# Shaping a minibinder against TIM50

The target is the FCP1 homology domain of mitochondrial import inner membrane translocase subunit TIM50 from Caenorhabditis briggsae.

Target sequence: YLQPKYTIVIELKNILVHPEWTYKTGYRFLKRPALDYFLDVIGYPNFEVVIYSSESMMTAAPVVDSFDQKQRIMYKLFRDCTKYMNGHHVKDLSKLNRDLSKVIYIDFDAKSGQLNPENMLRVPEWRGNMDDTSLVDLAELLKTI

Starting binder sequence: LSVELSGRIIRTPRQLVDLIREAARQGDAVLALRNLKRWIDESIRQGKAKNFLEAIRQIVKEQ

Modelled complex:
């Protein structure tokens, strides 16, 4: 066993999953197309994968468990691990106990990453379009690192 | 497209990937990320890519 050289920290909502409401199902989380492929490509041994979400643990942990049954995600951090600043649940990467020169944080919301802006790869927000192929492209991009 | 990255003029996605891999060999994801973000931003500003997705597709096609 070897610790991967780099850590990928990823938000859930509107990056990997999207809340959907229908009369038939109520509130559920859509999985972004190619999510399983994405996790297979970037997971161990390529990267250490960490979920760091502004969602509460009670809402988000079951969602993560349902799509990551192969356990490619090493750690999961939720709202209680964020700093609440001016209406935003801000991630604080210094709490990861990692060399920050080797940490990449992926989110669409610049405010969520404002404590560590150099570590943030800001990507477009996903709002549930199932024709989206962005996770394939993002996986290939991350493989260049 | 011509973008100054790490004191060099980078003109092609292949040159960008080589530069990113050099930073990765040094264990510096922040440097790799900075160069990547600057290339994407300049690609969009100069009209070589319409948006973020097109810019990264151009990069990954050259692999």
């Amino acid at each position: 066993y070897l610790q991967p050289k780099y850590t990928i920290v990823i938000e859930l909502k509107n990056i990997l999953v999207h809340p959907e409401w229908t009369y038939k199902t109520g509130y559920r989380f859509l999985k972004r197309p190619a999510l399983d492929y994405f996790l297979d490509v970037i997971g161990y041994p390529n990267f250490e994968v960490v979920i760091y979400s502004s969602e509460s643990m009670m809402t988000a942990a079951p969602v993560v468990d349902s799509f990551d049954q192969k356990q490619r995600i090493m750690y999961k951090l939720f709202r209680d691990c964020t700093k609440y600043m001016n209406g935003h649940h801000v991630k604080d990467l210094s709490k990861l106990n990692r060399d920050l020169s080797k940490v990449i944080y992926i989110d669409f919301d610049a405010k969520s990453g404002q404590l560590n802006p150099e570590n943030m790869l800001r990507v477009p927000e996903w709002r549930g379009n199932m024709d989206d192929t962005s996770l394939v492209d993002l996986a290939e991009l991350l493989k260049t690192i | 497209l011509s973008v100054e990255l790490s004191g060099r003029i980078i003109r092609t996605p292949r040159q960008l990937v080589d530069l990113i891999r050099e930073a990765a060999r040094q264990g510096d994801a922040v440097l790799a990320l900075r160069n990547l973000k600057r290339w994407i931003d300049e690609s969009i500003r100069q009209g070589k890519a319409k948006n973020f997705l097109e810019a990264i597709r151009q990069i990954v096609k050259e692999q």

All structures and outcomes here are computed rather than measured, and come from assessing the interface of each predicted complex.

## Round 1: Q63→V

Swapping the binder's last residue, Q63→V, leaves predicted binding about the same. Glutamine only grazes target T144, and valine lightly brushes target E140 and T144. Neither makes much contact, which may explain why trading a polar amide for a small hydrocarbon matters little. The starting design remains the baseline.

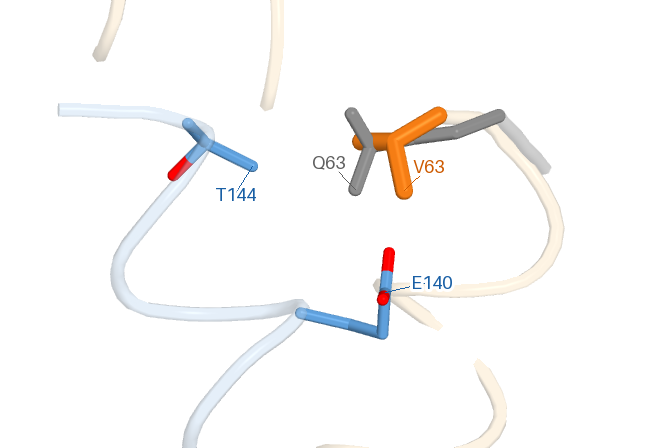
Q63→V beside target E140 and T144, with the old side chain in gray, the new one in orange and target residues in blue. Here and below, any dashes link polar atoms that lie close in one sampled model; some don't hold up in repeat predictions, and the text doesn't count them.

## Round 2: R57→H and I59→W

With R57→H and I59→W together in binder helix 3, predicted binding is far weaker. In the baseline, R57 forms a salt bridge with target D137 and a hydrogen bond to target T133, while I59 rests against target L141. The variant has no reliable bound arrangement. Histidine is shorter than arginine and mostly uncharged, and tryptophan is much bulkier than isoleucine, so either could be responsible. Both are dropped.

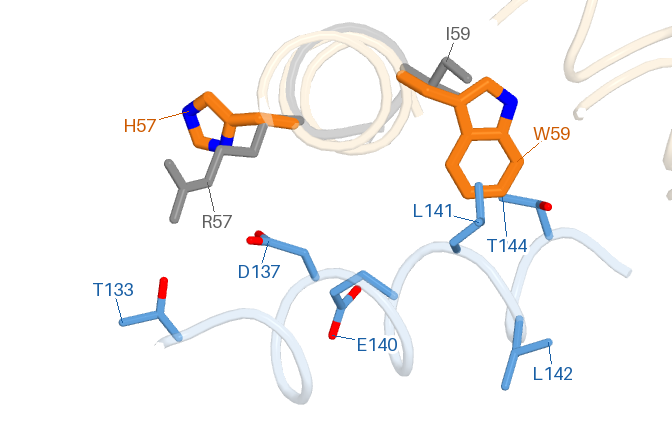
R57→H and I59→W, laid onto the earlier design's pose, near target T133, D137 and L141.

## Round 3: Q26→D

Predicted binding holds steady after Q26→D, at the end of binder helix 1. Both side chains only skim target K5, and the new negative charge forms no salt bridge with it. Elsewhere, the backbone of binder G27 gains a hydrogen bond to target K102, while binder I59 loses contact with target L141. The baseline stays.

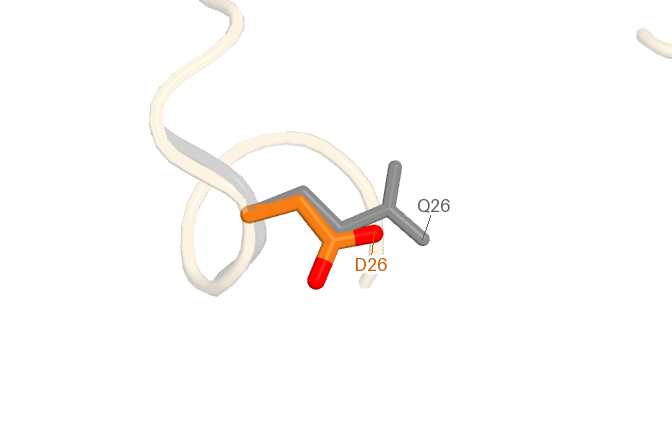
Q26→D, with no target residue close enough to be drawn.

## Round 4: D41→A

The swap D41→A, in binder helix 2, makes predicted binding far stronger. Neither residue touches the target consistently, so contacts do not explain the gain. Alanine favors a helix much more than aspartate does and may steady the segment carrying binder L33, L36 and K37; removing a negative charge could also matter. This design becomes the baseline.

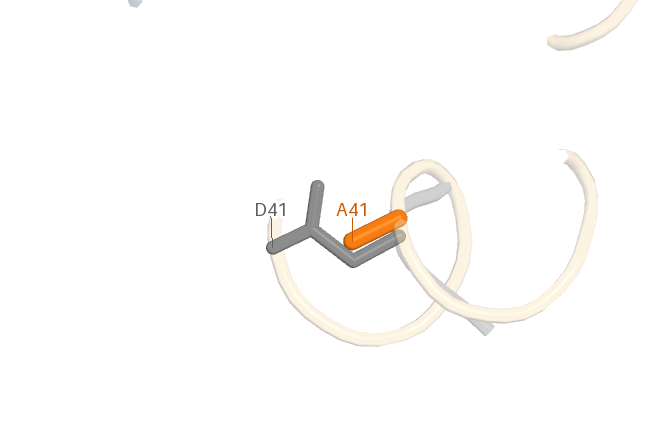
D41→A, with no target residue near enough to appear.

## Round 5: R25→P

Far weaker predicted binding follows R25→P in binder helix 1. R25 hydrogen-bonds to target K5 through its backbone, whereas the proline variant cannot be placed with confidence. Proline lacks an amide hydrogen and restricts the backbone, so it plausibly distorts the helix end that meets the target. R25 stays.

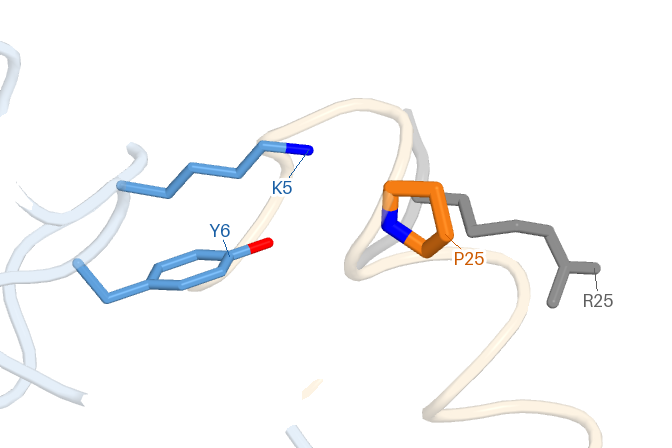
R25→P next to target K5 and Y6.

## Round 6: I59→L

After I59→L in binder helix 3, predicted binding is much weaker. Isoleucine lies against target L141, but with leucine the complex has no dependable pose. The two are equal in size and similarly hydrophobic, which suggests that the position of the branch matters, either against the target or within the binder. The swap is discarded.

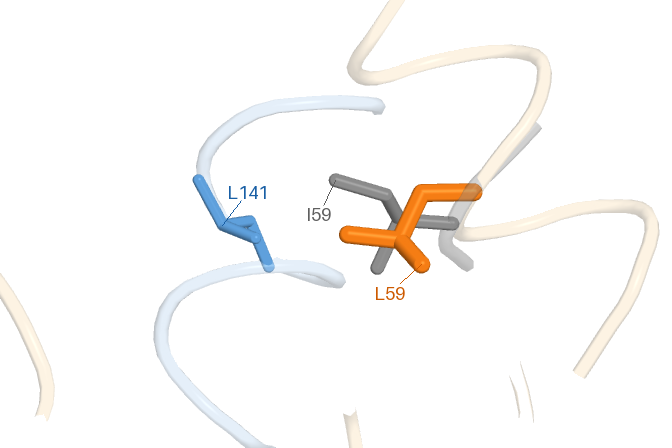
I59→L beside target L141.

## Round 7: L33→F and K37→Q

Pairing L33→F with K37→Q in binder helix 2 weakens predicted binding greatly. L33 nestles against target N119, M120 and L121, and K37 donates hydrogen bonds to the backbone of target P117 and M120. The variant's placement is uncertain. An aromatic ring may crowd the leucine's site, and the shorter, neutral glutamine may serve the backbone carbonyls less well, but the effects cannot be separated. Neither swap is kept.

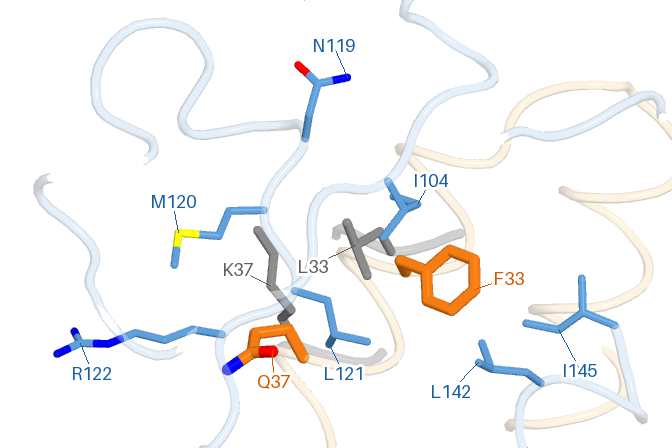
L33→F and K37→Q among target residues including I104, N119, M120 and L121.

## Round 8: R25→W

Predicted binding is weaker with R25→W in binder helix 1. The backbone hydrogen bond to target K5 survives, and the backbone of binder D28 gains one to target Y6, so the contacts do not account for the decline. A flexible, helix-favoring arginine may simply suit this helix end better than a large ring. The baseline is unchanged.

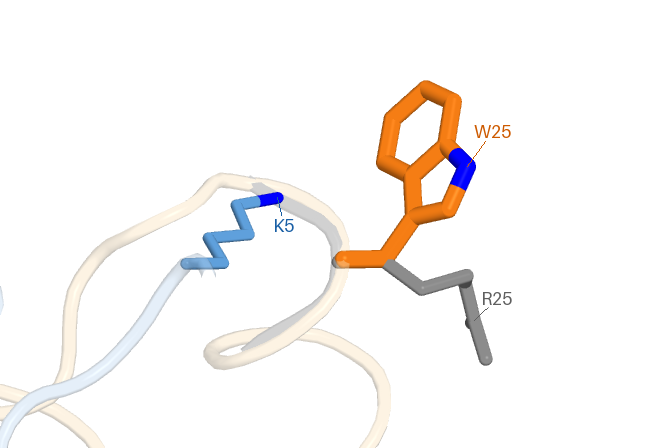
R25→W near target K5.

## Round 9: A29→I

Near the start of binder helix 2, A29→I makes no appreciable difference to predicted binding. Alanine sits against target Y6, K102 and I104 and shares a backbone hydrogen bond with target S101. Isoleucine keeps these and extends its packing to target S101, V103 and I145.

The surroundings shift too. Binder R21 engages target T144 and binder G27 bonds to target S101, but binder A24 loses its contacts with target K5 and I145, and binder L33 parts from target L121. The larger side chain seems to fit at its neighbors' expense, and A29 is retained.

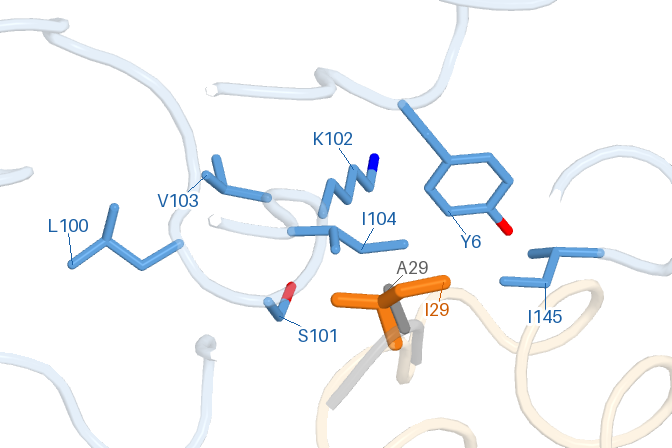
A29→I surrounded by target Y6, L100 through I104, and I145.

## Round 10: I56→H

The outcome of I56→H, in binder helix 3, is far weaker predicted binding. Isoleucine presses against target D137 and L141, and no trustworthy pose emerges with histidine. A flat, polar ring is probably a poor substitute for a branched hydrocarbon against the target's leucine. I56 stays.

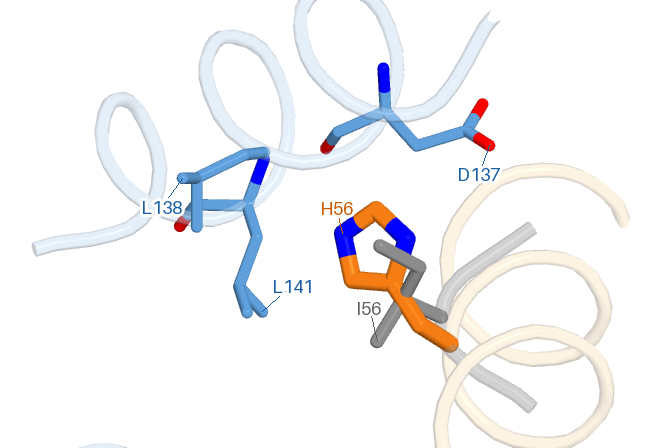
I56→H facing target D137, L138 and L141.

## Round 11: L53→Q and V60→R

Together, L53→Q and V60→R in binder helix 3 leave predicted binding essentially level. L53 leans on target S134 and D137, and glutamine hydrogen-bonds to both. V60 touches target E140 and L141; arginine keeps the E140 contact and forms a salt bridge with target D137, but gives up L141. Binder G27 also gains a backbone hydrogen bond to target K102, and binder F52 settles against target L121.

The new polar bonds may only repay the lost hydrophobic contact and the cost of shedding water. Neither swap is carried forward.

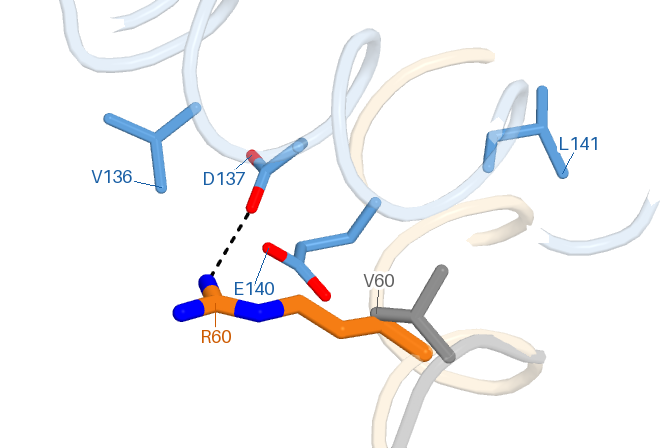
V60→R with target V136, D137, E140 and L141.

## Round 12: R21→Y

Predicted binding becomes much weaker with R21→Y in binder helix 1. Old and new side chains alike make only glancing contact with target T144. Binder F52 gains contact with target L121 while binder I59 slips off target L141, changes that do not clearly explain so large a loss. The baseline keeps R21.

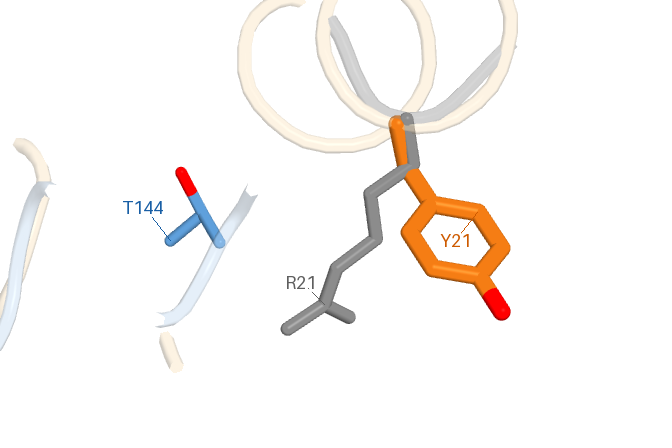
R21→Y near target T144.

## Round 13: L33→K

In binder helix 2, L33→K gives far weaker predicted binding. Leucine covers target N119, M120 and L121, whereas the lysine variant finds no convincing position on the target. The site probably needs a well-fitting nonpolar side chain, and burying a charge there would be costly. The swap is dropped.

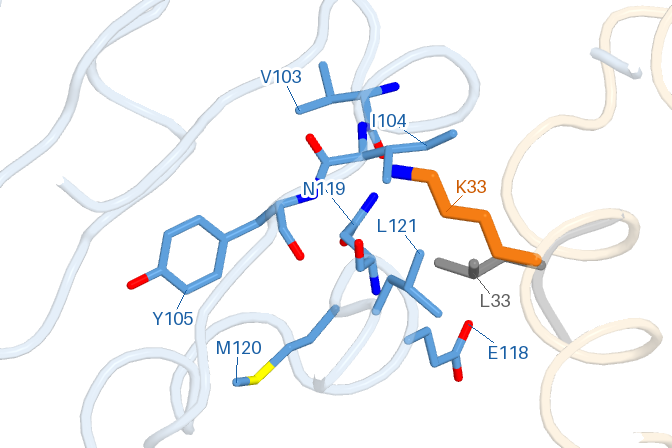
L33→K, laid onto the earlier design's pose, near target I104, N119, M120 and L121.

## Round 14: V60→K

V60→K, in binder helix 3, weakens predicted binding. Lysine trades valine's packing against target E140 and L141 for a salt bridge with E140. Binder I59 also loses target L141, although binder F52 gains target L121. The ion pair apparently does not make up for the lost nonpolar contact. Arginine here came with a second swap and a different salt bridge, so round 11 is not a direct comparison. V60 stays.

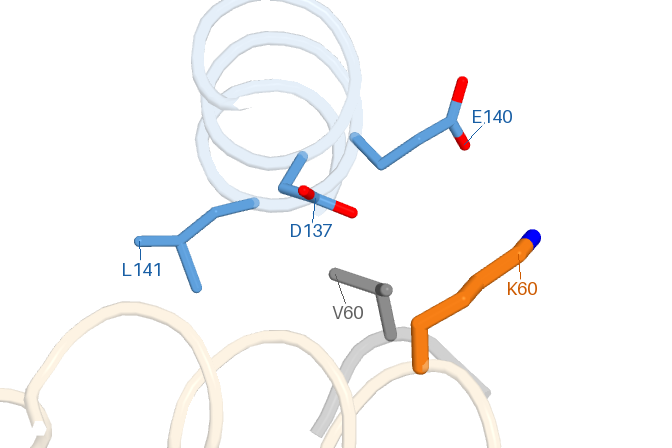
V60→K beside target D137, E140 and L141.

## Round 15: Q63→F

At the binder's C terminus, Q63→F leaves predicted binding far weaker. In the current baseline glutamine rests on target T144, and phenylalanine does too. Binder D28 gains a backbone hydrogen bond to target Y6, while binder I59 loses target L141. The ring may disturb the end of helix 3, though the contacts do not explain the size of the effect. The swap is not kept.

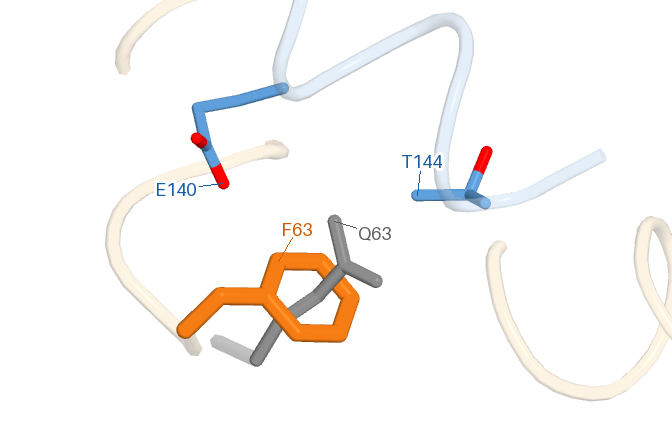
Q63→F alongside target E140 and T144.

## Round 16: Q63→N

With Q63→N at the same terminal position, predicted binding is weaker. Asparagine keeps the amide but is one methylene shorter, and steady contact with target T144 disappears. That lost contact may account for this decline, although phenylalanine shows that touching T144 is not enough. Q63 remains.

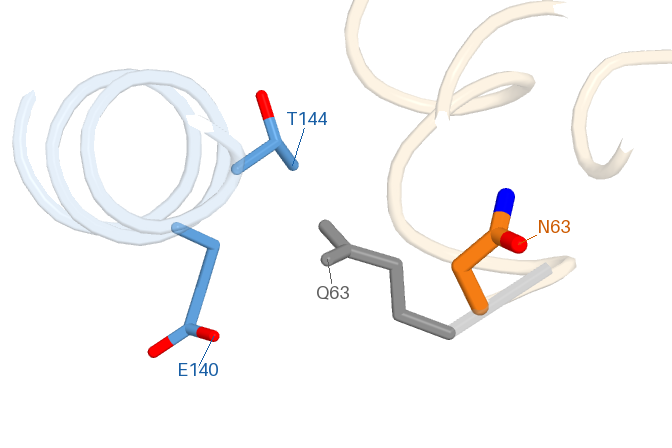
Q63→N near target E140 and T144.

## Round 17: R25→K and K37→W

Combining R25→K in binder helix 1 with K37→W in helix 2 makes predicted binding much weaker. The baseline has hydrogen bonds from the R25 backbone to target K5 and from K37 to the backbone of target P117 and M120; the variant yields no reliable complex. Tryptophan cannot mimic lysine's ammonium group, making K37→W the likelier cause on chemical grounds, but neither swap is tested alone. Both are discarded.

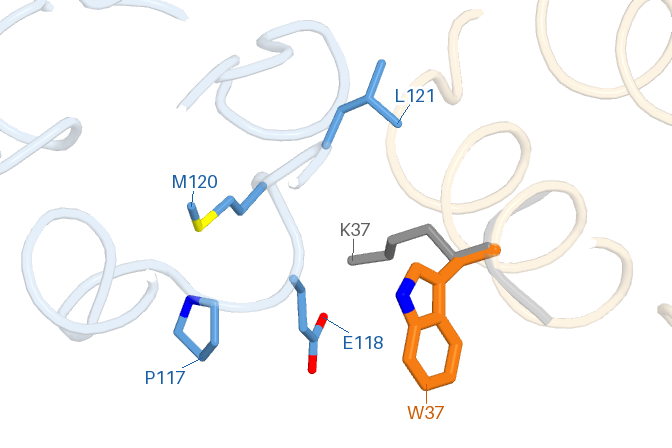
K37→W by target P117, E118, M120 and L121.

## Round 18: L53→N and A55→T

Predicted binding is stronger with L53→N and A55→T in binder helix 3. Where leucine lies against target S134 and D137, asparagine only brushes target P124 and S134. Position 55 has no consistent target contact before or after.

Elsewhere, binder D28 gains a backbone hydrogen bond to target Y6, and binder F52 and V60 gain contacts with target L121 and D137, respectively. Binder R57 loses its hydrogen bond to target T133, and binder I59 leaves target L141. Helix 3 may be settling more favorably, but neither swap can be credited alone. Both enter the baseline.

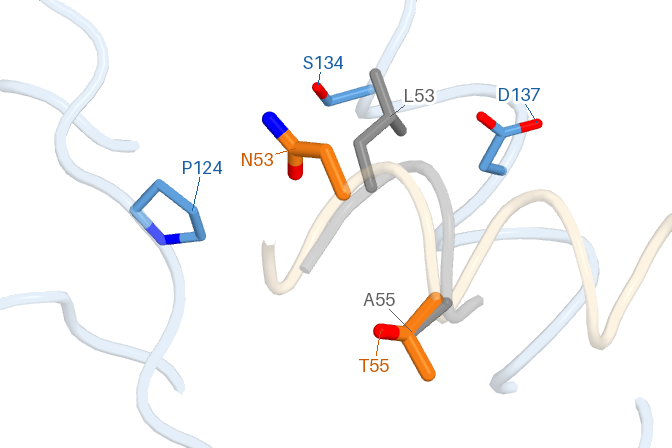
L53→N and A55→T with target P124, S134 and D137.

## The resulting design

The best design carries D41→A, L53→N and A55→T. Its predicted binding is far stronger than the starting design's, and its interface is modelled with confidence.

Final binder sequence: LSVELSGRIIRTPRQLVDLIREAARQGDAVLALRNLKRWIAESIRQGKAKNFNETIRQIVKEQ

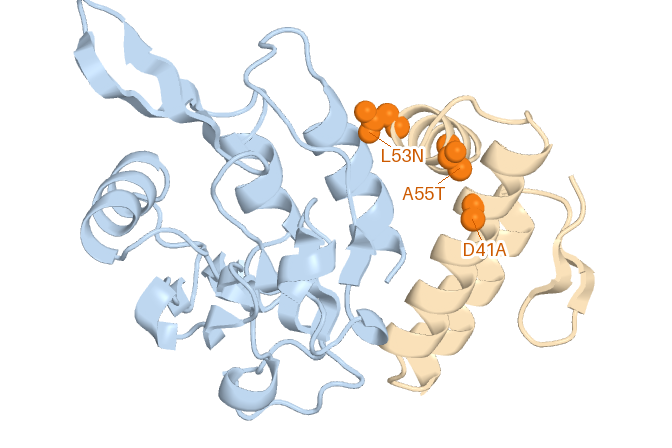
The whole final complex, with the target in pale blue, the binder in pale orange and side chains that differ from the start as orange spheres.

## What this target wants from a binder

The predictions favor a closely fitted nonpolar center. Binder L33 and F52 cover the region around target L121, while binder L36, I56 and V60 gather around target L141. Binder A24 and A29 sit by target Y6, and position 29 accepts isoleucine without benefit. Isoleucine is preferred to leucine at binder position 59, even though its target contact does not persist.

Polar contacts frame this center: the backbone of binder residues 24 to 29 meets target K5, Y6 and S101, binder K37 reaches the backbone of target P117 and M120, and binder R57 pairs with target D137. The predictions also favor alanine at binder position 41 and the N53 and T55 pair, all with little or no target contact.

On the binder, they argue against lysine at 33 or 60, histidine at 56, proline at 25, asparagine at 63, and the aromatic swaps tried at 21, 25 and 63. New salt bridges that displace nonpolar contact with target L141 bring no predicted gain.